# Mutating a minibinder against Kordiimonas signal peptidase I

The target was signal peptidase I from Kordiimonas, possibly a single domain of it.

Target sequence: MITAFLFAALMLFPEEDTCTTTETTISGNSMQGLLWDKQNITVYSFGCDTPSRYDYILFTHPETPNAVVKQLWGLPGDILRVEDDGHFYINDVMVMTPFSKPYLLLGAYKTRFKEIEGILDGYMLLGHPGSLDSARVGLLPESSFLGYVKKAEPYDGH

Starting binder sequence: QKDLNLSPEQSAKVQAVAFFAQEKGIDGITEEQLVKIVEKLEKVEPELKGPGFFERLQDFVEKHPDTFLEIVRAVLQ

Folding the sequences together gives this model.
């Protein structure tokens, strides 16, 4: 006769911080040089680590139904400086395109960035000029973020 | 060169042209030249006038790379 079955007191503790991942594929050339069209990527939730500067952020924007991925160049509190020729700096680091060429602001983009020069109050996410990045749509709020892709390690001039 | 007072729409177009030209190995294009290239591109391919110029130009360059380069080089002469 087995009259007692002690269910193990192995109650699962409250769930751990959930770091989830999603495998997906890059579409388009706006990050070419760093992320290529049809490249497979792992997207991390924000239950993982905090994204580092120069990681890639996925975000939403009303101009498109698709998630957008761009590189994290500026955070709230960073210092934006814009030169008259259209080059610009975040915390004295010259902003570069994914091809490791200086990012050049032209026309209204230069004017707009000169108007917000100084301390940033949002996130600056950048890709190639002309793409749907902060030069086109302005600083982005964290509330628009969907996840991030890790960059292996920052490089000091490339 | 003098700074042109481009609209936000024109700024996006010239930025996109500069990017695809650089992808093809052509740097140093002036803002005035970029404006001319945009004008010639929109004449050759009127569908570029629709929304999403960067994405439309991407498609055009993929399908007609030699035409794109021909237009760029013609303005640079």
């Amino acid at each position: 006769m087995i009259t007692a079955f002690l269910f193990a007191a192995l109650m699962l503790f409250p769930e751990e911080d959930t770091c989830t991942t999603t495998e997906t594929t890059i579409s388009g050339n706006s990050m070419q040089g760093l992320l290529w069209d049809k490249q497979n990527i792992t997207v991390y939730s924000f239950g993982c680590d905090t994204p580092s500067r120069y990681d890639y952020i996925l975000f939403t924007h009303p101009e498109t139904p698709n998630a957008v991925v761009k590189q994290l160049w500026g955070l709230p509190g960073d210092i934006l400086r814009v030169e008259d020729d259209g080059h610009f700096y975040i915390n004295d680091v010259m902003v570069m395109t994914p091809f490791s060429k200086p990012y050049l602001l032209l026309g209204a983009y230069k004017t707009r960035f000169k108007e917000i020069e100084g301390i940033l109050d949002g996130y600056m996410l950048l890709g190639h000029p002309g793409s749907l990045d902060s030069a086109r749509v302005g600083l982005l709020p964290e509330s628009s973020f969907l996840g991030y892709v890790k960059k292996a390690e920052p490089y000091d001039g490339h | 060169q003098k700074d042109l007072n481009l609209s936000p729409e024109q700024s996006a177009k010239v930025q996109a042209v500069a990017f695809f030209a650089q992808e093809k190995g052509i740097d140093g294009i002036t803002e005035e030249q970029l404006v001319k290239i945009v004008e010639k591109l929109e004449k050759v391919e009127p569908e570029l006038k629709g929304p999403g110029f960067f994405e439309r130009l991407q498609d055009f360059v993929e399908k007609h790379p030699d035409t794109f380069l021909e237009i760029v080089r013609a303005v640079l002469q």

All structures and binding effects described here were predicted by computation, and none was measured.

## 1. A18Q

A18Q left predicted affinity essentially unchanged. It put a longer, polar side chain on the binder's first helix, but neither the starting design nor the mutant could be placed reliably on the target, so there were no contacts to interpret. The starting design remained the reference.

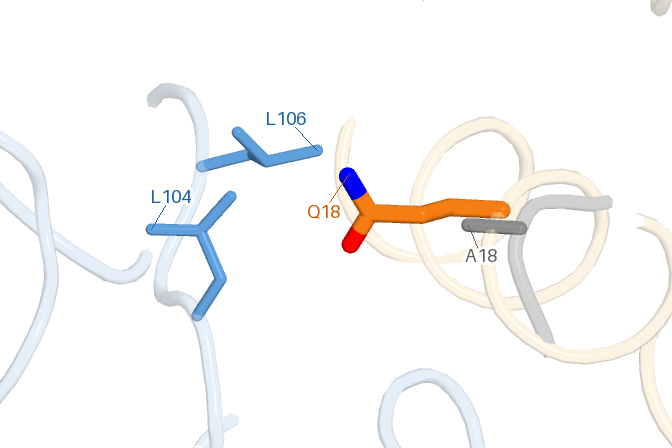
A18Q near target L104 and L106, with the old side chain in gray, the new one in orange and the target's residues in blue. Each close-up shows one of several predicted models, with close polar atoms joined by dashes; a bond that most other predictions lack is treated as absent in the text.

## 2. L6R/Q15K/F54D

L6R/Q15K/F54D was computed to be unfavorable. It introduced charges into the binder's N-terminal loop, first helix and third helix, two of them in place of hydrophobic side chains. The binding mode stayed uncertain and offered no structural explanation, and the mutant was dropped.

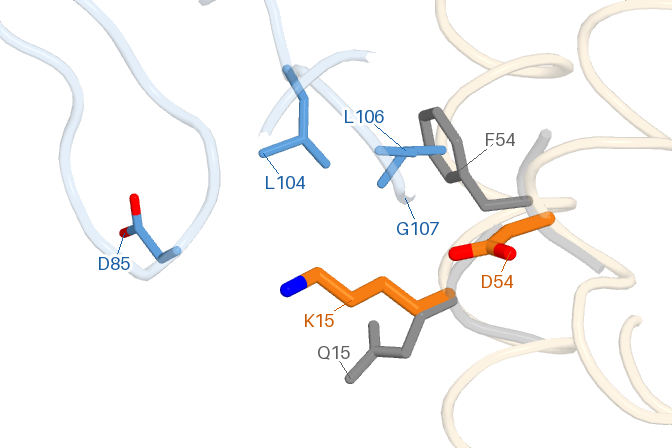
Q15K and F54D with target D85, L104, L106 and G107, the old binder superposed on the new pose.

## 3. S11F/A12L/Q15I

With S11F/A12L/Q15I, the binder was less likely to bind, by the model. The three mutations made a stretch of the first helix much more hydrophobic, yet the added nonpolar surface found no well-defined site on the target. None was kept.

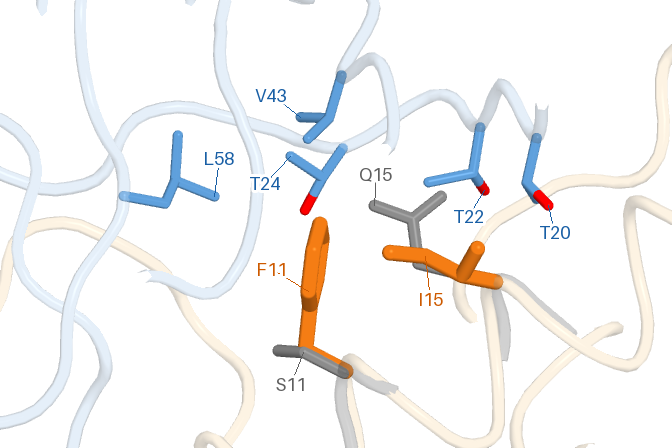
Q15I and S11F with target T20, T22, T24, V43 and L58, the old binder overlaid on the new pose.

## 4. V14P/Q22E/E62H

Predicted affinity decreased for V14P/Q22E/E62H. A proline within the first helix removes a backbone hydrogen-bond donor and could have distorted it. With two other mutations present, one in that helix and one in the third, and still no trustworthy complex, this was only a conjecture. The reference stayed as it was.

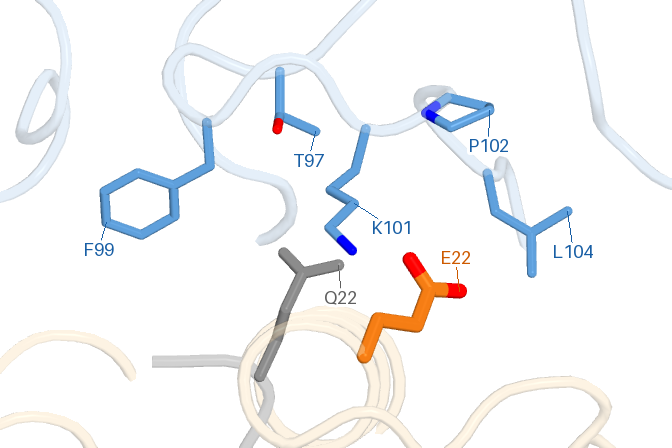
Q22E beside target T97, F99, K101, P102 and L104.

## 5. E62L

E62L was predicted to be roughly neutral. Trading an acidic side chain on the third helix for a hydrophobic one did not settle the binder into a definite position, and the mutation was not retained.

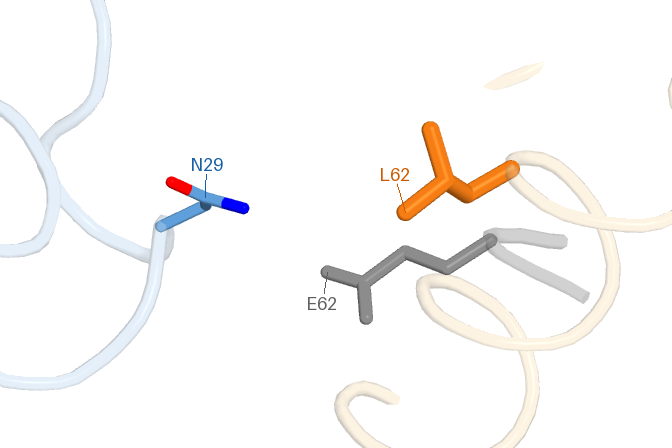
E62L near target N29.

## 6. S11D/F19N/Q58W

S11D/F19N/Q58W brought a large increase in predicted affinity, and for the first time the complex was defined well enough to read. On the binder's first helix, D11 lay against target Y109 and N19 against target P129. On the third helix, the indole of W58 spread across target N29, Q32, F99 and H128.

Two helices thus engaged a surface made mostly of target loops. Because the mutations arrived together and the earlier placement was unreliable, the gain could not be assigned to any one of them. This mutant became the reference.

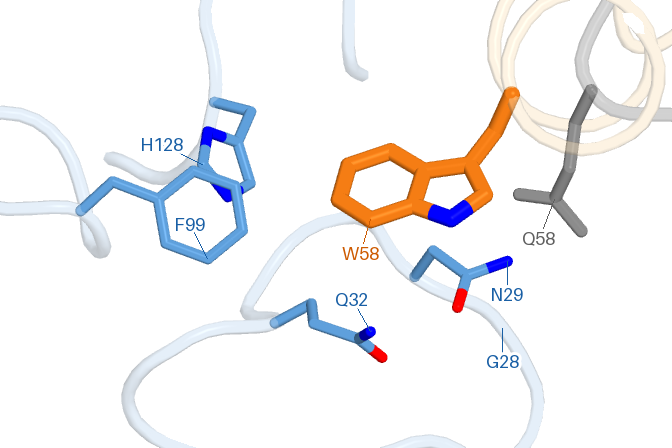
Q58W among target G28, N29, Q32, F99 and H128.

## 7. Q15N

Q15N was predicted to be tolerated, with no clear gain. In the reference, binder Q15 rested on target L106 and Y109. Asparagine, one methylene shorter, kept the Y109 contact and exchanged packing against L106 for a hydrogen bond to its backbone. The trade appeared to be about even, and Q15 stayed.

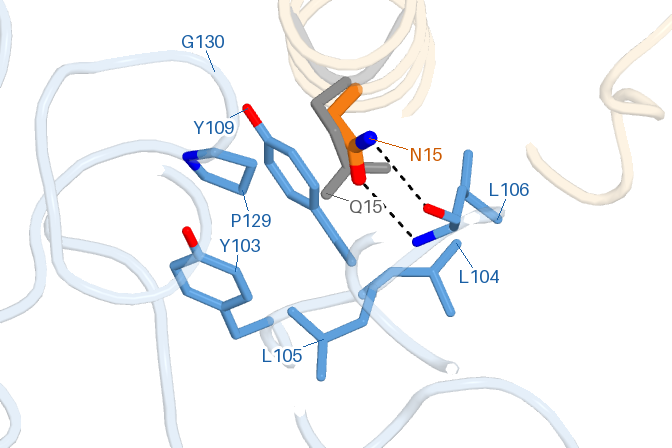
Q15N with target Y103 to L106, Y109, P129 and G130.

## 8. Q15I

Q15I was predicted to be severely damaging. Isoleucine preserved the glutamine's contacts with target L106 and Y109 and added one with P129, so the contacts did not account for the loss. A nonpolar side chain among leucine, tyrosine and proline looked reasonable, but that chemical match was evidently not enough. The mutation was discarded.

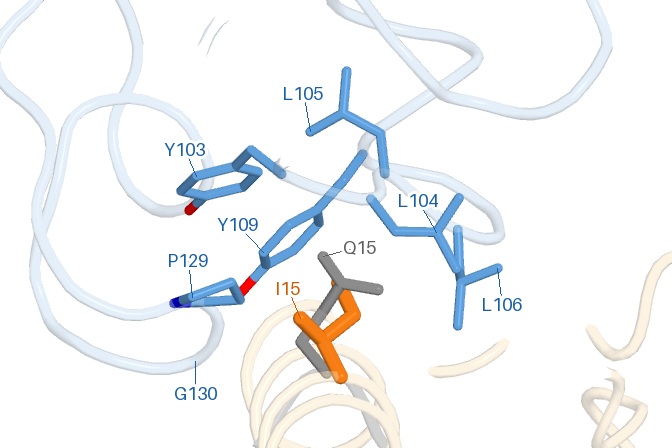
Q15I with target Y103 to L106, Y109, P129 and G130.

## 9. D11S/Q15F/N19F

The combination D11S/Q15F/N19F lowered predicted affinity. Binder S11 touched target Y109 just as the aspartate had. F15 reached well beyond the glutamine's partners, contacting target Y103 through L106, Y109, P129 and G130, while F19 added target F99 and H128 to the P129 contact of the asparagine. The backbone of binder A12 also gained a hydrogen bond to target Y109.

The mutant therefore touched more of the target and fared worse. Two phenyl rings a helical turn apart may have been too bulky for the surface around target P129, although no mutation was isolated here. The reference was retained.

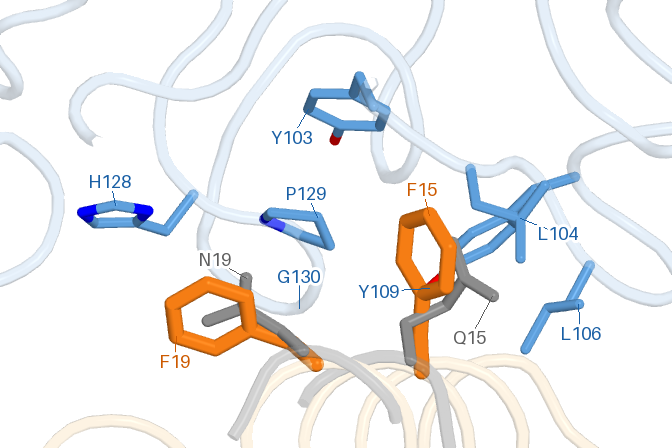
Q15F and N19F with target Y103, L104, L106, Y109, H128, P129 and G130.

## 10. A16V/E23D/E31Q

A16V/E23D/E31Q made little difference to predicted affinity. Binder A16 had only grazed target P129 and G130, and valine made firmer contact with G130. D23 lay against target F99 as E23 had, and Q31, on the second helix, stayed at the fringe of target G107.

Elsewhere, binder F54 lost its contact with target G130, and binder E55 its hydrogen bond to the backbone of target S30. Small gains and losses may have cancelled, and the mutations were not carried forward.

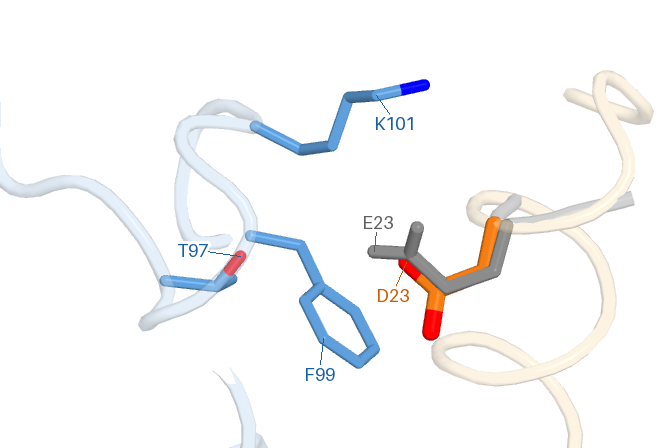
E23D beside target T97, F99 and K101.

## 11. W58S

W58S was computed to be favorable. Tryptophan had covered target N29, Q32, F99 and H128, whereas serine touched only N29 and hydrogen-bonded to it. With the indole gone, binder N19 gained both packing and a hydrogen bond with target H128, and binder Q15 reached target P129. Binder E55 gave up a hydrogen bond to target N29.

The likely reading was that a small hydroxyl suited this polar loop and left room for the first helix to settle against H128 and P129. The broad footprint of the tryptophan had been dispensable, and this mutant became the reference.

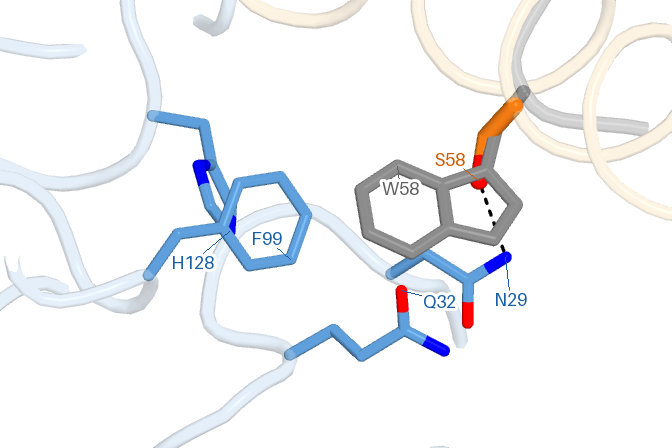
W58S among target N29, Q32, F99 and H128.

## 12. F20L

F20L made the binder less likely to bind, by the model. Binder F20, on the first helix, had rested against target F99, and leucine kept no persistent contact with the target at all. Binder N19 also lost its packing against target H128, while binder E62 picked up a hydrogen bond to target Q32.

Since leucine is also hydrophobic, the result suggested that the reach or flat face of the ring was needed to meet F99. F20 was kept.

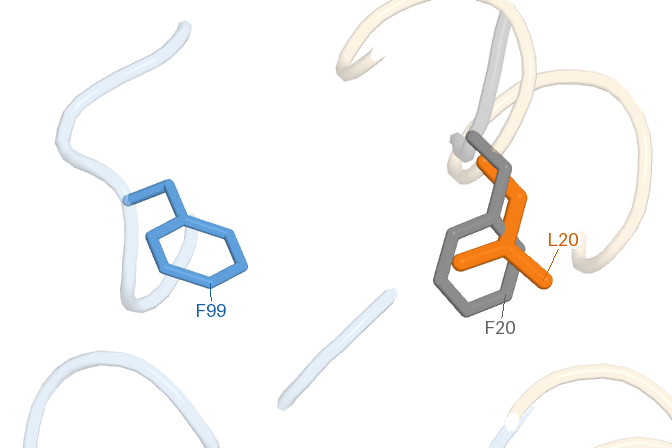
F20L opposite target F99.

## 13. D11S/Q15V/A18Q

D11S/Q15V/A18Q was predicted to be advantageous. Where binder D11 had contacted only target Y109, serine fitted against G107, A108 and Y109 and hydrogen-bonded to the A108 backbone. V15 retained contacts with target L106, Y109 and P129, but gave up the hydrogen bonds that Q15 made in this reference to the L104 and L106 backbone. Q18 lay along target L104 and L106, where alanine had merely brushed L106.

The binder's N-terminal region engaged as well: D3 formed a salt bridge with target K110, L6 met target G107, and V14 met target L106. Binder N19 lost its packing against target H128.

The first helix seemed to have seated more fully along the target's L104 to K110 stretch, although the credit could not be divided. D11S had appeared in an unfavorable mutant, and A18Q had been neutral in the starting design. The contacts also did not explain why valine was accepted here when isoleucine, with the same partners, had been so damaging in an earlier background. All three mutations entered the reference.

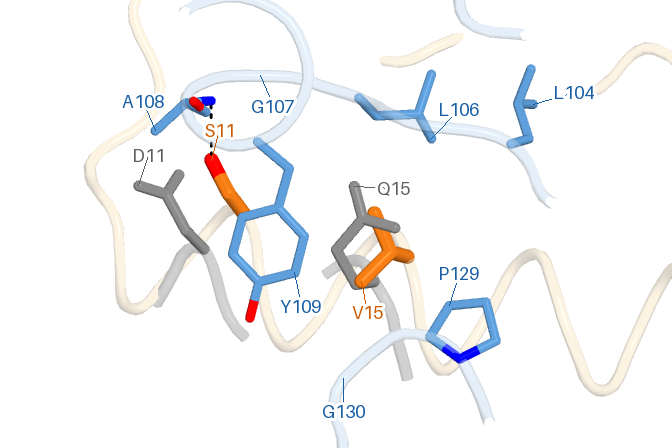
Q15V and D11S with target L104, L106 to Y109, P129 and G130.

## 14. P8F

Predicted affinity held about level with P8F. Binder P8, near the start of the first helix, had made only glancing contact with target A108 and Y109. Phenylalanine lay against both and extended to target R112. The extra contact at this edge of the interface brought no clear benefit, and proline stayed.

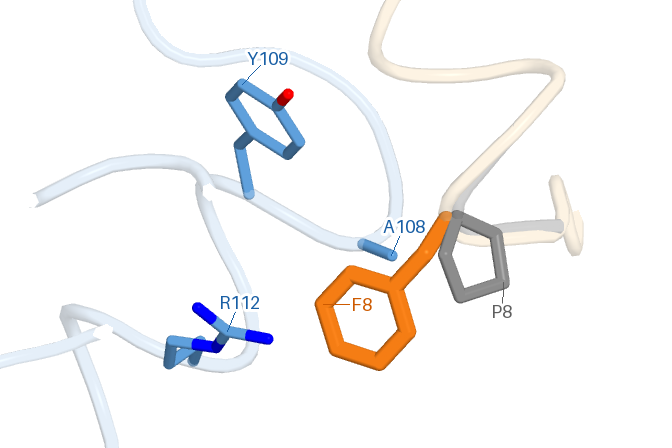
P8F beside target A108, Y109 and R112.

## 15. D3Y/A16M/E55S

D3Y/A16M/E55S was computed to be unfavorable. Binder Y3 lost the aspartate's salt bridge to target K110 and lay against target D84 and D85 instead. M16 contacted target G130, where alanine had only skimmed P129. Binder E55 had lain against target G28 and N29 and hydrogen-bonded to the backbone of N29 and S30, and serine maintained none of this.

Binder S11 also lost its contact with target Y109, binder F54 its contact with target G130, and binder E31 its hydrogen bond to the target G107 backbone. The decline could have come from any of these scattered losses, and the mutant was set aside.

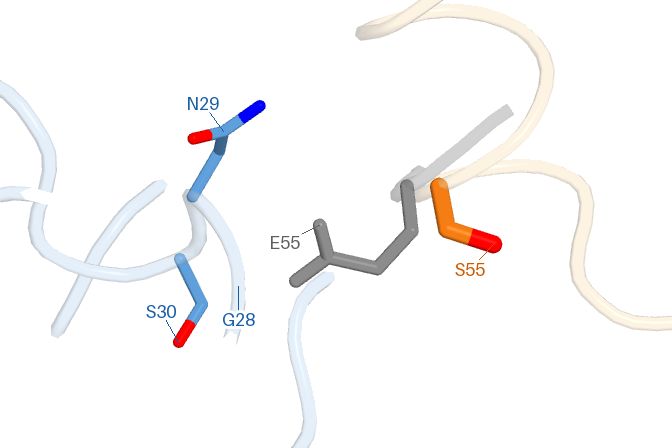
E55S beside target G28, N29 and S30.

## 16. E55D

E55D was predicted to be tolerated, leaving affinity about the same. The shorter aspartate lost the hydrogen bonds to the backbone of target N29 and S30 and kept only a marginal contact with N29. Those bonds therefore seemed to contribute little, which cautioned against blaming their loss for the previous mutant's decline. E55 remained in the reference.

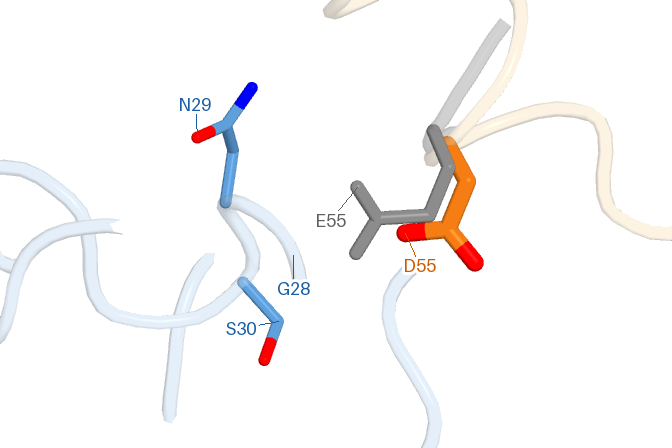
E55D beside target G28, N29 and S30.

## 17. L34F

For L34F, the model gave no appreciable change in the likelihood of binding. Binder L34, on the second helix, had been at the limit of contact with target L106, and the larger ring closed the gap. Binder V14, V15 and Q18 already surrounded that leucine, perhaps leaving little to gain. The mutation was not adopted.

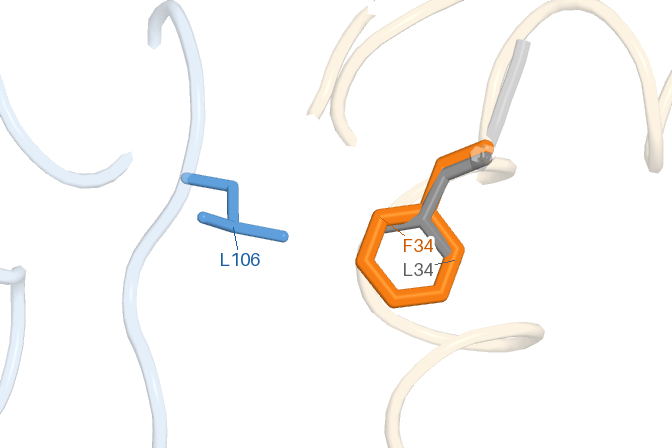
L34F next to target L106.

## The final design and the target's preferences

The best design was mutant 13, which was far more likely to bind than the starting design, by the model, and had a confidently predicted interface. It differed from the start by Q15V/A18Q/F19N/Q58S, position 11 having returned to serine.

Final binder sequence: QKDLNLSPEQSAKVVAVQNFAQEKGIDGITEEQLVKIVEKLEKVEPELKGPGFFERLSDFVEKHPDTFLEIVRAVLQ

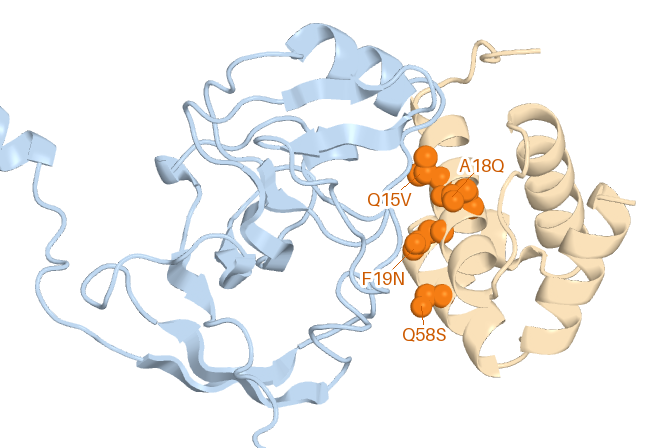
The whole final complex, with the target in pale blue, the binder in pale orange and the side chains that differ from the start as orange spheres.

The predictions favored a first helix laid closely along the target's L104 to Y109 segment. The best combination had a small hydroxyl at binder position 11 for the A108 backbone, compact nonpolar side chains at 14 and 15 against L106, and glutamine at 18 across L104 and L106. Around these, binder D3 paired with target K110, and binder Q22 and E31 hydrogen-bonded to the backbone of target P102 and G107, respectively, though none of these bonds was tested alone.

Near target F99, H128 and P129, the predictions favored an aromatic ring at binder position 20 and a small amide at 19. N19 hydrogen-bonded to H128 and was the only mutation to survive from the large gain in mutant 6, which suggested, without proving, that it mattered. On the third helix, binder F54 lay against target N29, S30, H128, G130 and S131, and serine was preferred to tryptophan at 58, facing target N29. Position 55 accepted either acidic residue.

The predictions argued against isoleucine at binder position 15, leucine at 20, and the mutant with phenylalanines at both 15 and 19. Larger rings at 8 and 34 added contact without predicted benefit. Overall, the model favored modest side chains that fitted closely and met the polar groups of the target's loops, with aromatic contact retained at F99.